Side-chain substitutions in a minibinder against an acetyltransferase

A histidine on a lysine-rich helix marks the site on this acetyltransferase, which is paired here with a 73-residue minibinder. All structures and binding outcomes are computed predictions, untested by experiment.

Target sequence: MEIIIVGNGGHSKVIQDMIDSLKNDSVVAILDDKYQVEFEQNGIKYGPLSLIRKYLYLHTKVVIAIGNNKIRKKIVHSLALKSDQYATLIHPSAVVSSNAKIGNGTVIMPNAVINTEAQIGEHCIINSSAIVEHENQIGHYTHLSPNVTLTGNVTVSEGVHIGAAATVIPNITIGRWSVIGAGSTVIQSIPANCTAVGSPTRIIEKIVIQDKFII

Starting binder: SYTDEDFENLHQSYLDADVDDIDNASPNFFNLKHGLTKASEGYYTDKDGKEYSVDEIDSIVYEQLADYIHSKQ

A model of the two together, with the target as the first chain:
Amino acid sequence: MEIIIVGNGGHSKVIQDMIDSLKNDSVVAILDDKYQVEFEQNGIKYGPLSLIRKYLYLHTKVVIAIGNNKIRKKIVHSLALKSDQYATLIHPSAVVSSNAKIGNGTVIMPNAVINTEAQIGEHCIINSSAIVEHENQIGHYTHLSPNVTLTGNVTVSEGVHIGAAATVIPNITIGRWSVIGAGSTVIQSIPANCTAVGSPTRIIEKIVIQDKFII
Amino acid sequence: SYTDEDFENLHQSYLDADVDDIDNASPNFFNLKHGLTKASEGYYTDKDGKEYSVDEIDSIVYEQLADYIHSKQ
């Protein structure tokens, strides 16, 4: 599979290393708006995101290698590509149940564990050694940082960022676009648009979002 | 059915949106045909009583836009 990477920051370097470890995959382009013109280096094309459709071919897939969940979503919506044009990348050392579902554009990093009947959305980052236990539901654009443990029947809604080494007890729901601090122990469900930290967690910030929807 | 102008306006809304406002365009587009009323935070009900999360609406609308853009290539 030939892969176009969008983004060339720190997370992109990790994704490039991952693709290099895959036997049947190769990087053909790295697109980032910090580049103003197209150039080539070591057989790889570089340039702004506007060039993406020039490099899309029948067997080419895209990965959005941007760590920030809102920026990653903004790029996906701006590109308006078909969902099946995004690659799902799974590191060979990850242990993934055959009964799990993983959305297009999601990346599963080394030593992650994805257990039975887990459902993982599109454009997620399941980082190194993260554990997604049985029947977990993970919304689109979620980032589980390294060594995060979700226990059974946890729901992580769209856009959530769970900081490194945080643990979530069973049957918890974490609301959309909330942030869980690194090393936290989540023992109660967290509303949308909150920042929660600590062991046990407490909410330290809630952003009130005005609905701009016109009905 | 949606017009070409409807899709072009939707795409422009995604392009223009601040990263914090990206989720507003999809419900507005969906409402043009389905008649949405806010049921609770993050949830809408259409004119036939069917409930949708904002994530479901966004996924549906995104796929319709992607199909439209693909058809113009």

That histidine, target His77, meets binder Tyr14, Ile22 and Asp58, one from each binder helix. Nearby, target Lys70, Lys73 and Arg176 pair with binder aspartates. Every substitution is made in the binder and judged against the baseline, the best design so far, which is initially the starting sequence.

Trial 1. Tyr62→Phe removes the hydroxyl from a helix 3 residue that lies against target Val76, His77, Ala80 and Leu81 and hydrogen-bonds to the Val76 and Leu81 backbone. The predicted effect on binding is a reduction. Phenylalanine keeps most of the packing but loses Leu81 and the hydrogen bonds, suggesting that the hydroxyl anchors the ring.

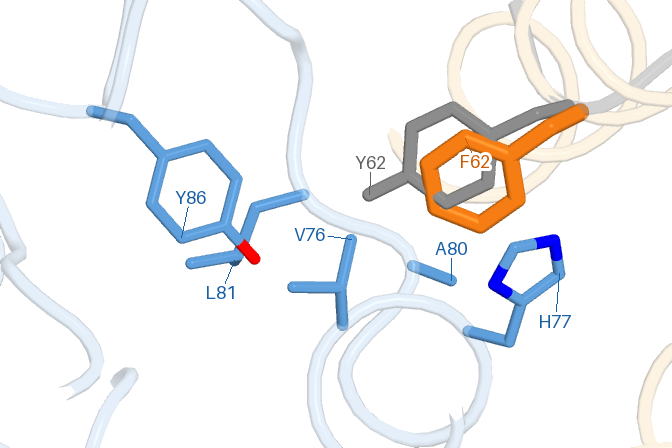
Tyr62→Phe near target Val76, His77, Ala80 and Leu81, with the old side chain gray, the new one orange and target residues blue. Only one of the repeated predictions is pictured each time, with dashes for its possible hydrogen bonds; the text counts only contacts that most of the models share.

Trial 2. Val19→Asp/Asp23→Glu/Lys38→Leu alters a valine resting on target Ile71 and Lys74, an aspartate salt-bridged to target Lys73 and Arg176, and a lysine paired with target Asp211. As a variant of the baseline, this is a far weaker predicted binder. It has no reliable placement on the target. Lost nonpolar packing and disturbed salt bridges are both plausible causes.

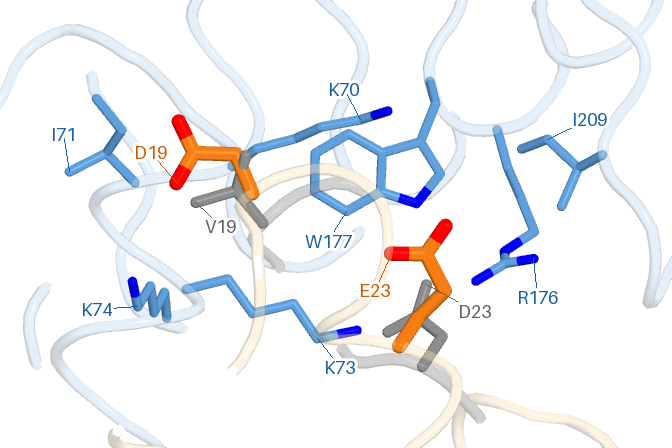
Val19→Asp/Asp23→Glu with target Ile71, Lys73, Lys74 and Arg176.

Trial 3. In Asn24→Gln/Asp58→Glu/Asp67→Glu, the original Asn24 leans on target Lys212, Asp58 pairs with target Lys73 and hydrogen-bonds to His77, and Asp67 grazes target Lys82. Swapping these in is expected to leave the binder weaker. Glu58 reaches target Lys73 and Arg176 but gives up His77, Glu67 pairs with Lys82, and Gln24 only brushes Asp211 and Lys212. Binder Tyr14 gains hydrogen bonds, while helix 2 loses contacts with target Lys70, Phe213 and Ile214. The longer side chains may shift the fit, though none is isolated here.

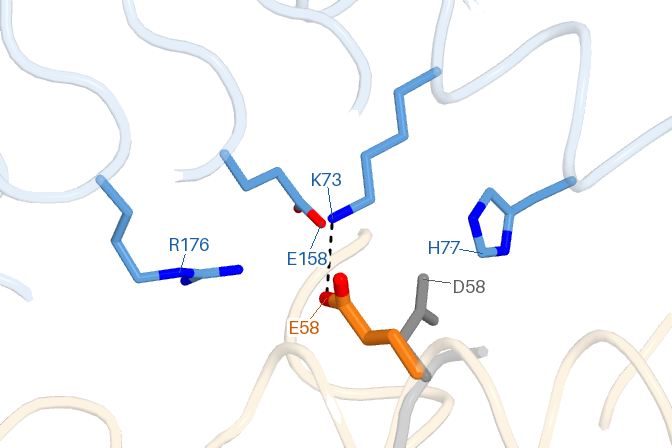
Asp58→Glu with target Lys73, His77, Glu158 and Arg176.

Trial 4. His11→Met/Ile22→Tyr/Asp23→Asn replaces a histidine bonded to the target Ser78 backbone, an isoleucine against target Lys73 and His77, and the aspartate bridging Lys73 and Arg176. The computed effect on binding is a large reduction. No dependable pose emerges, so a lost hydrogen bond, crowding by tyrosine and a missing charge all remain possible reasons.

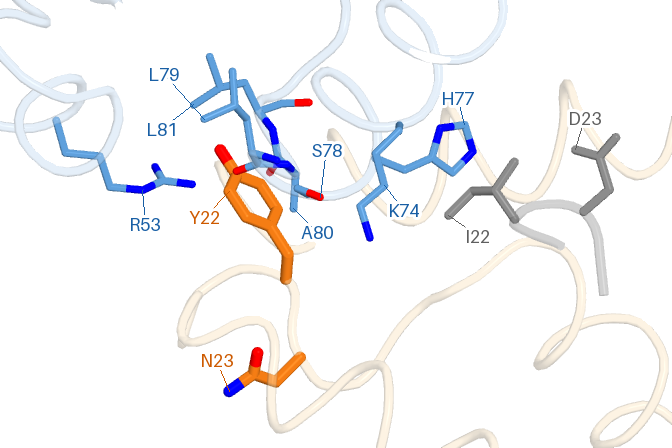
Ile22→Tyr/Asp23→Asn overlaid on the baseline pose, with target Lys74, His77 and Ser78.

Trial 5. Asp23→Lys reverses the helix 2 charge that faces target Lys73 and Arg176 and lies near Glu158. This variant is modelled as a far weaker binder. The lysine trades the salt bridges for contact with target Ile209, and binder Val19 and Pro27 lose their packing. Attraction to the basic pair apparently matters more than relieving repulsion from Glu158.

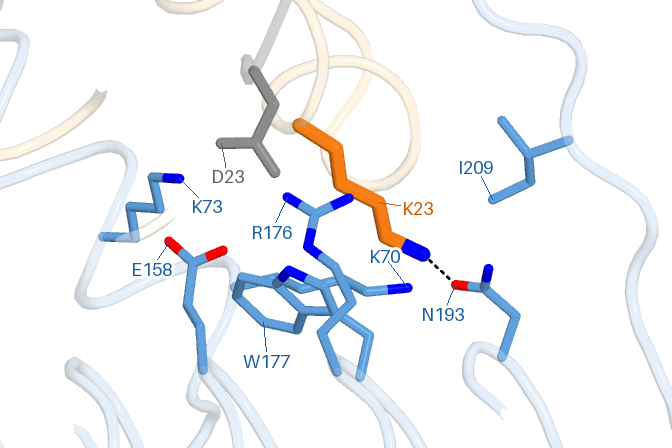
Asp23→Lys with target Lys73, Glu158, Arg176 and Ile209.

Trial 6. Leu15→Glu changes a helix 1 residue whose side chain covers target Ser78 and whose backbone bonds to target Lys74. The swap is predicted to leave the binder much weaker. The complex cannot be placed with confidence. Glutamate may be costly to shield from water here, but the contacts do not explain so large a loss.

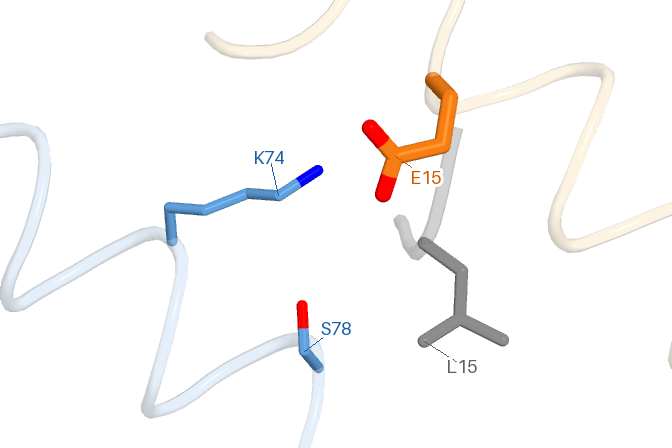
Leu15→Glu overlaid on the baseline pose, with target Lys74 and Ser78.

Trial 7. Asp16→Trp/Asp23→His/Asp58→Gln removes an acid that skims target Lys74 and both acids paired with target Lys73. Against the baseline, predicted binding falls steeply. No convincing pose remains. Losing the charges around Lys73 is a likely contributor, although the bulky tryptophan cannot be excluded.

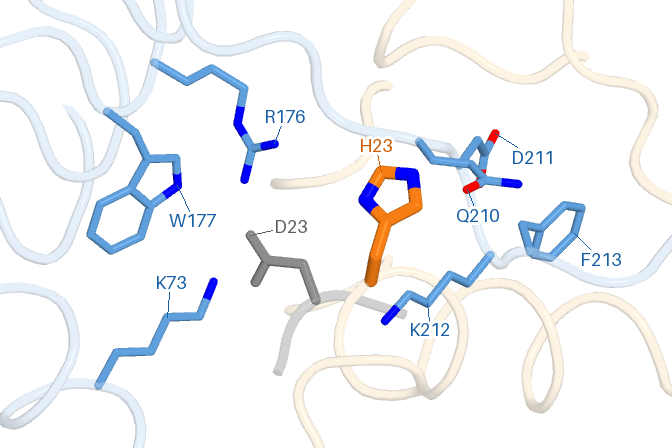
Asp23→His overlaid on the baseline pose, with target Lys73, Arg176 and Trp177.

Trial 8. Val19→Glu/Asp23→Tyr/Thr37→Val changes the valine on target Ile71 and Lys74, the aspartate at target Lys73 and Arg176, and a strand residue without lasting target contact. The variant is a far weaker binder by prediction. Its placement is uncertain. The result fits a need for Asp23 but does not separate the substitutions.

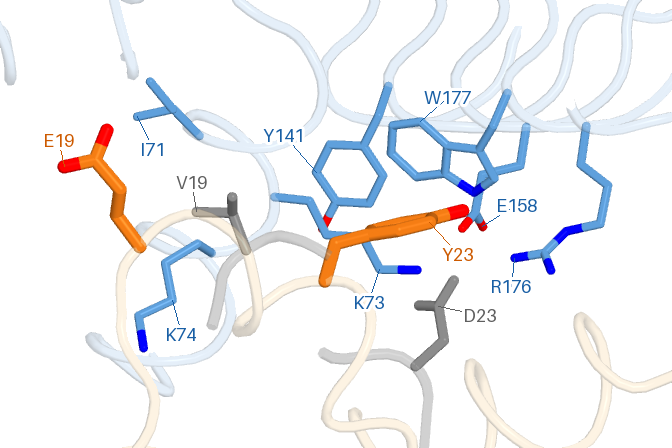
Val19→Glu/Asp23→Tyr overlaid on the baseline pose, with target Ile71, Lys73, Lys74 and Arg176.

Trial 9. Val19→Arg changes only the helix 2 valine that sits against target Ile71 and Lys74. Swapping it in leaves a far weaker modelled binder. Arginine lies along target Lys70 instead, and binder Asn28 and Tyr62 lose their bonds to the backbone of target Ile214 and Val76, respectively. A long cation probably suits this lysine-flanked spot less well than a compact nonpolar group.

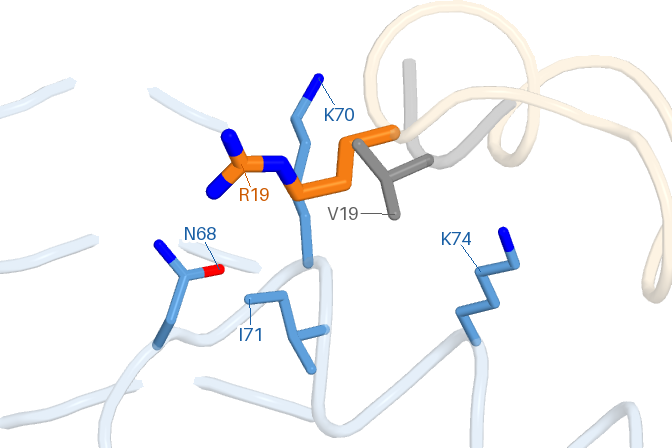
Val19→Arg with target Asn68, Lys70, Ile71 and Lys74.

Trial 10. Leu15→Phe/Ser59→Asn/Leu65→Val alters, in order, packing against target Ser78, a hydrogen bond to target His140 and packing against target Ala80. The predicted effect is a large reduction in binding. With no trustworthy pose, the loss cannot be traced to any one change in size or shape.

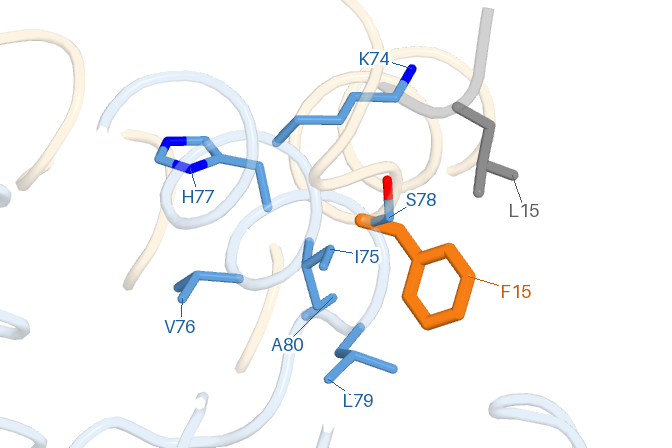
Leu15→Phe overlaid on the baseline pose, with target Lys74, His77 and Ser78.

Trial 11. Asp58→Gly/Tyr62→Gly/Leu65→Phe reworks the face of helix 3 that meets target Lys73, Val76, His77, Ala80 and Leu81. This variant is computed to bind far more weakly. It settles into no clear pose. The glycines remove side chains that bond to the target and may also loosen the helix, while the phenylalanine's share is unknown.

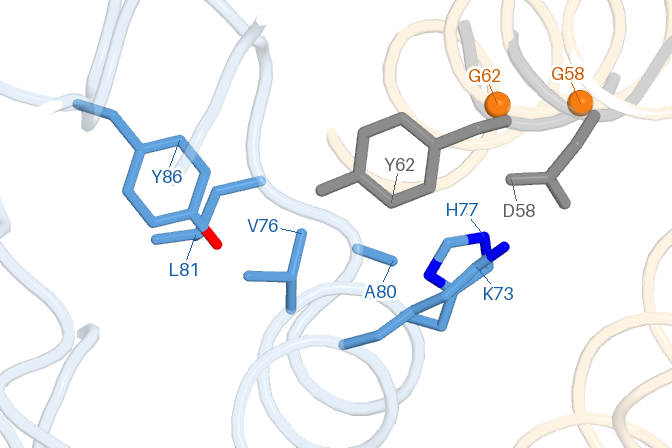
Asp58→Gly/Tyr62→Gly overlaid on the baseline pose, with target Lys73, Val76, His77 and Leu81.

Trial 12. Asn24→Gln, now alone, lengthens the helix 2 amide that rests on target Lys212. The swap is predicted to leave the binder stronger, and it becomes the baseline. Gln24 lightly brushes the target from Gln210 through Phe213, while binder Asp58 loses its packing against target His77. Extra reach may suit the target's tail, though these contacts do not clearly explain the gain. The loss in trial 3 thus probably involves one or both glutamates.

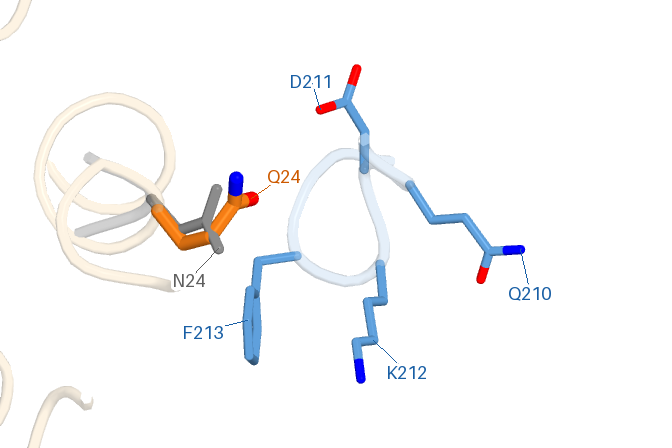
Asn24→Gln with target Gln210, Asp211, Lys212 and Phe213.

Trial 13. Ser59→Asp puts a charge on the helix 3 residue that hydrogen-bonds to target His140. Against the Gln24 baseline, the predicted effect on binding is a reduction. The His140 bond survives, but the backbone of binder Tyr14 loses its bond to target Lys74. Another acid beside binder Asp55 and Asp58, both already near target Glu158, may concentrate too much negative charge.

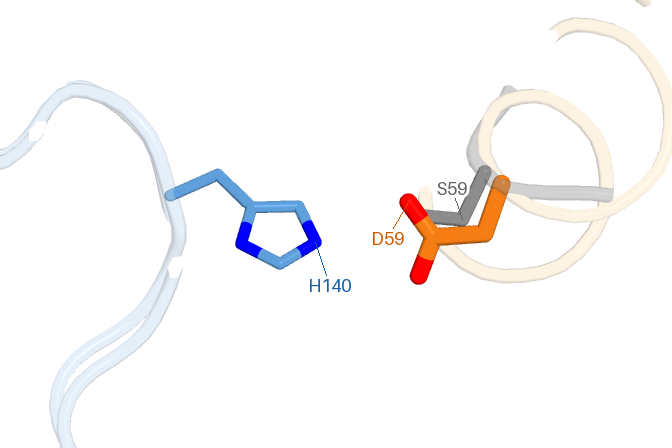
Ser59→Asp with target His140.

Trial 14. Val19→Leu/Asp21→Ser/Ser59→Ala enlarges the residue on target Ile71 and Lys74, replaces an aspartate with no persistent contact in this baseline, and removes the hydroxyl bonded to target His140. The variant is expected to be a far weaker binder. No reliable pose is found. Leucine may fit poorly or the serine bond may matter, and the trial cannot tell these apart.

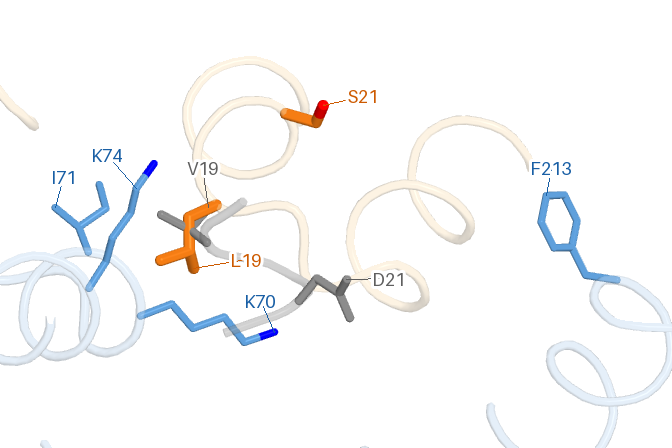
Val19→Leu/Asp21→Ser with target Lys70, Ile71, Lys74 and Phe213.

Trial 15. Asp6→Glu/Leu15→Lys/Pro27→Ile changes the leucine at target Ser78 and Lys74, plus two residues with no stable target contact in the baseline. Swapping these in gives a stronger predicted binder, and all three are carried forward. Lys15 keeps the leucine's contacts, plausibly packing through its long hydrocarbon stem, while Glu6 and Ile27 make no lasting contact. Binder Val19 adds packing against target Lys70, Asp58 regains it against His77, and the Tyr14 backbone bond moves from Lys74 to Ser78. Removing proline might steady helix 2, but no single substitution can take the credit.

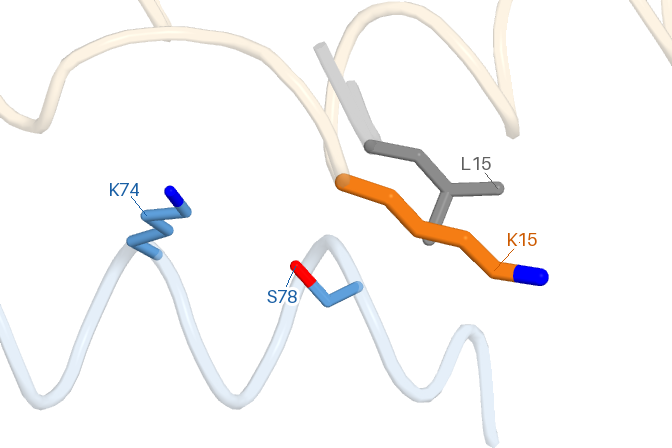
Leu15→Lys with target Lys74 and Ser78.

Trial 16. Gln73→Tyr replaces the binder's C-terminal residue, which only grazes target Arg53. The predicted effect on binding is about neutral, and the baseline stays. Tyrosine does lie against Arg53, but a contact at a presumably mobile chain end seems to add little.

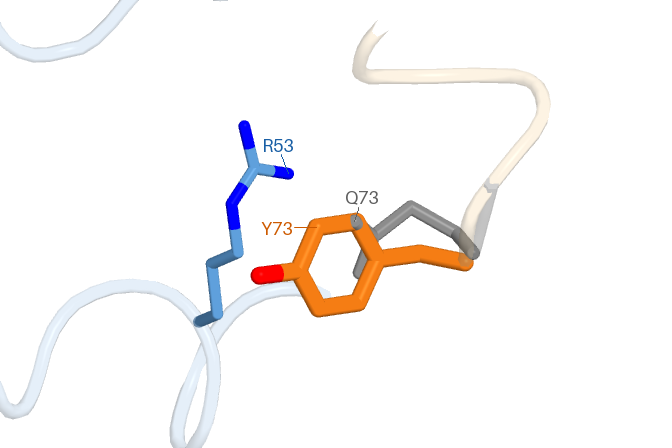
Gln73→Tyr with target Arg53.

The best design is that of trial 15, carrying Asp6→Glu/Leu15→Lys/Asn24→Gln/Pro27→Ile. Its interface is confidently modelled, and its predicted binding is far better than that of the starting design.

Final binder: SYTDEEFENLHQSYKDADVDDIDQASINFFNLKHGLTKASEGYYTDKDGKEYSVDEIDSIVYEQLADYIHSKQ

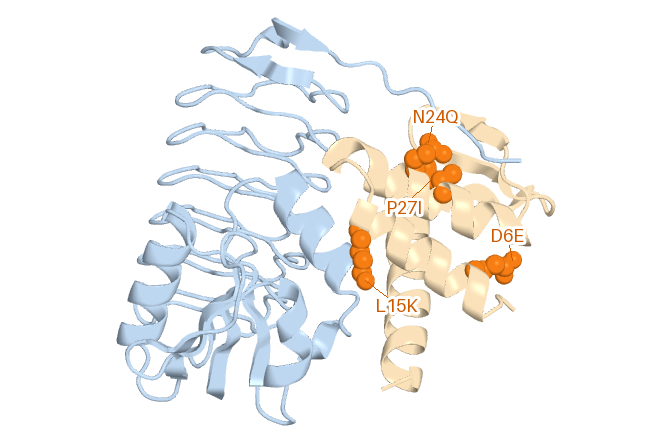
The final complex, with the target pale blue, the binder pale orange and side chains that differ from the start as orange spheres.

The predictions favor a binder that meets the target's basic residues with well-placed acids and packs around His77. Single substitutions support aspartate at binder position 23 for target Lys73 and Arg176, compact valine at 19 for Ile71 and its flanking lysines, and tyrosine at 62 for the Val76 and Leu81 backbone. They also favor glutamine at 24 beside the target's tail and neutral serine at 59 beside His140. Binder Ile22 and Asp58 look worth keeping, and lysine is accommodated at 15, though that evidence comes only from combined substitutions.

The changes predicted to harm binding are a positive residue at 19 or 23, an acid at 15 or 59, and loss of the Tyr62 hydroxyl. Even on this lysine-rich site, negative charge appears useful only where it has a positive partner.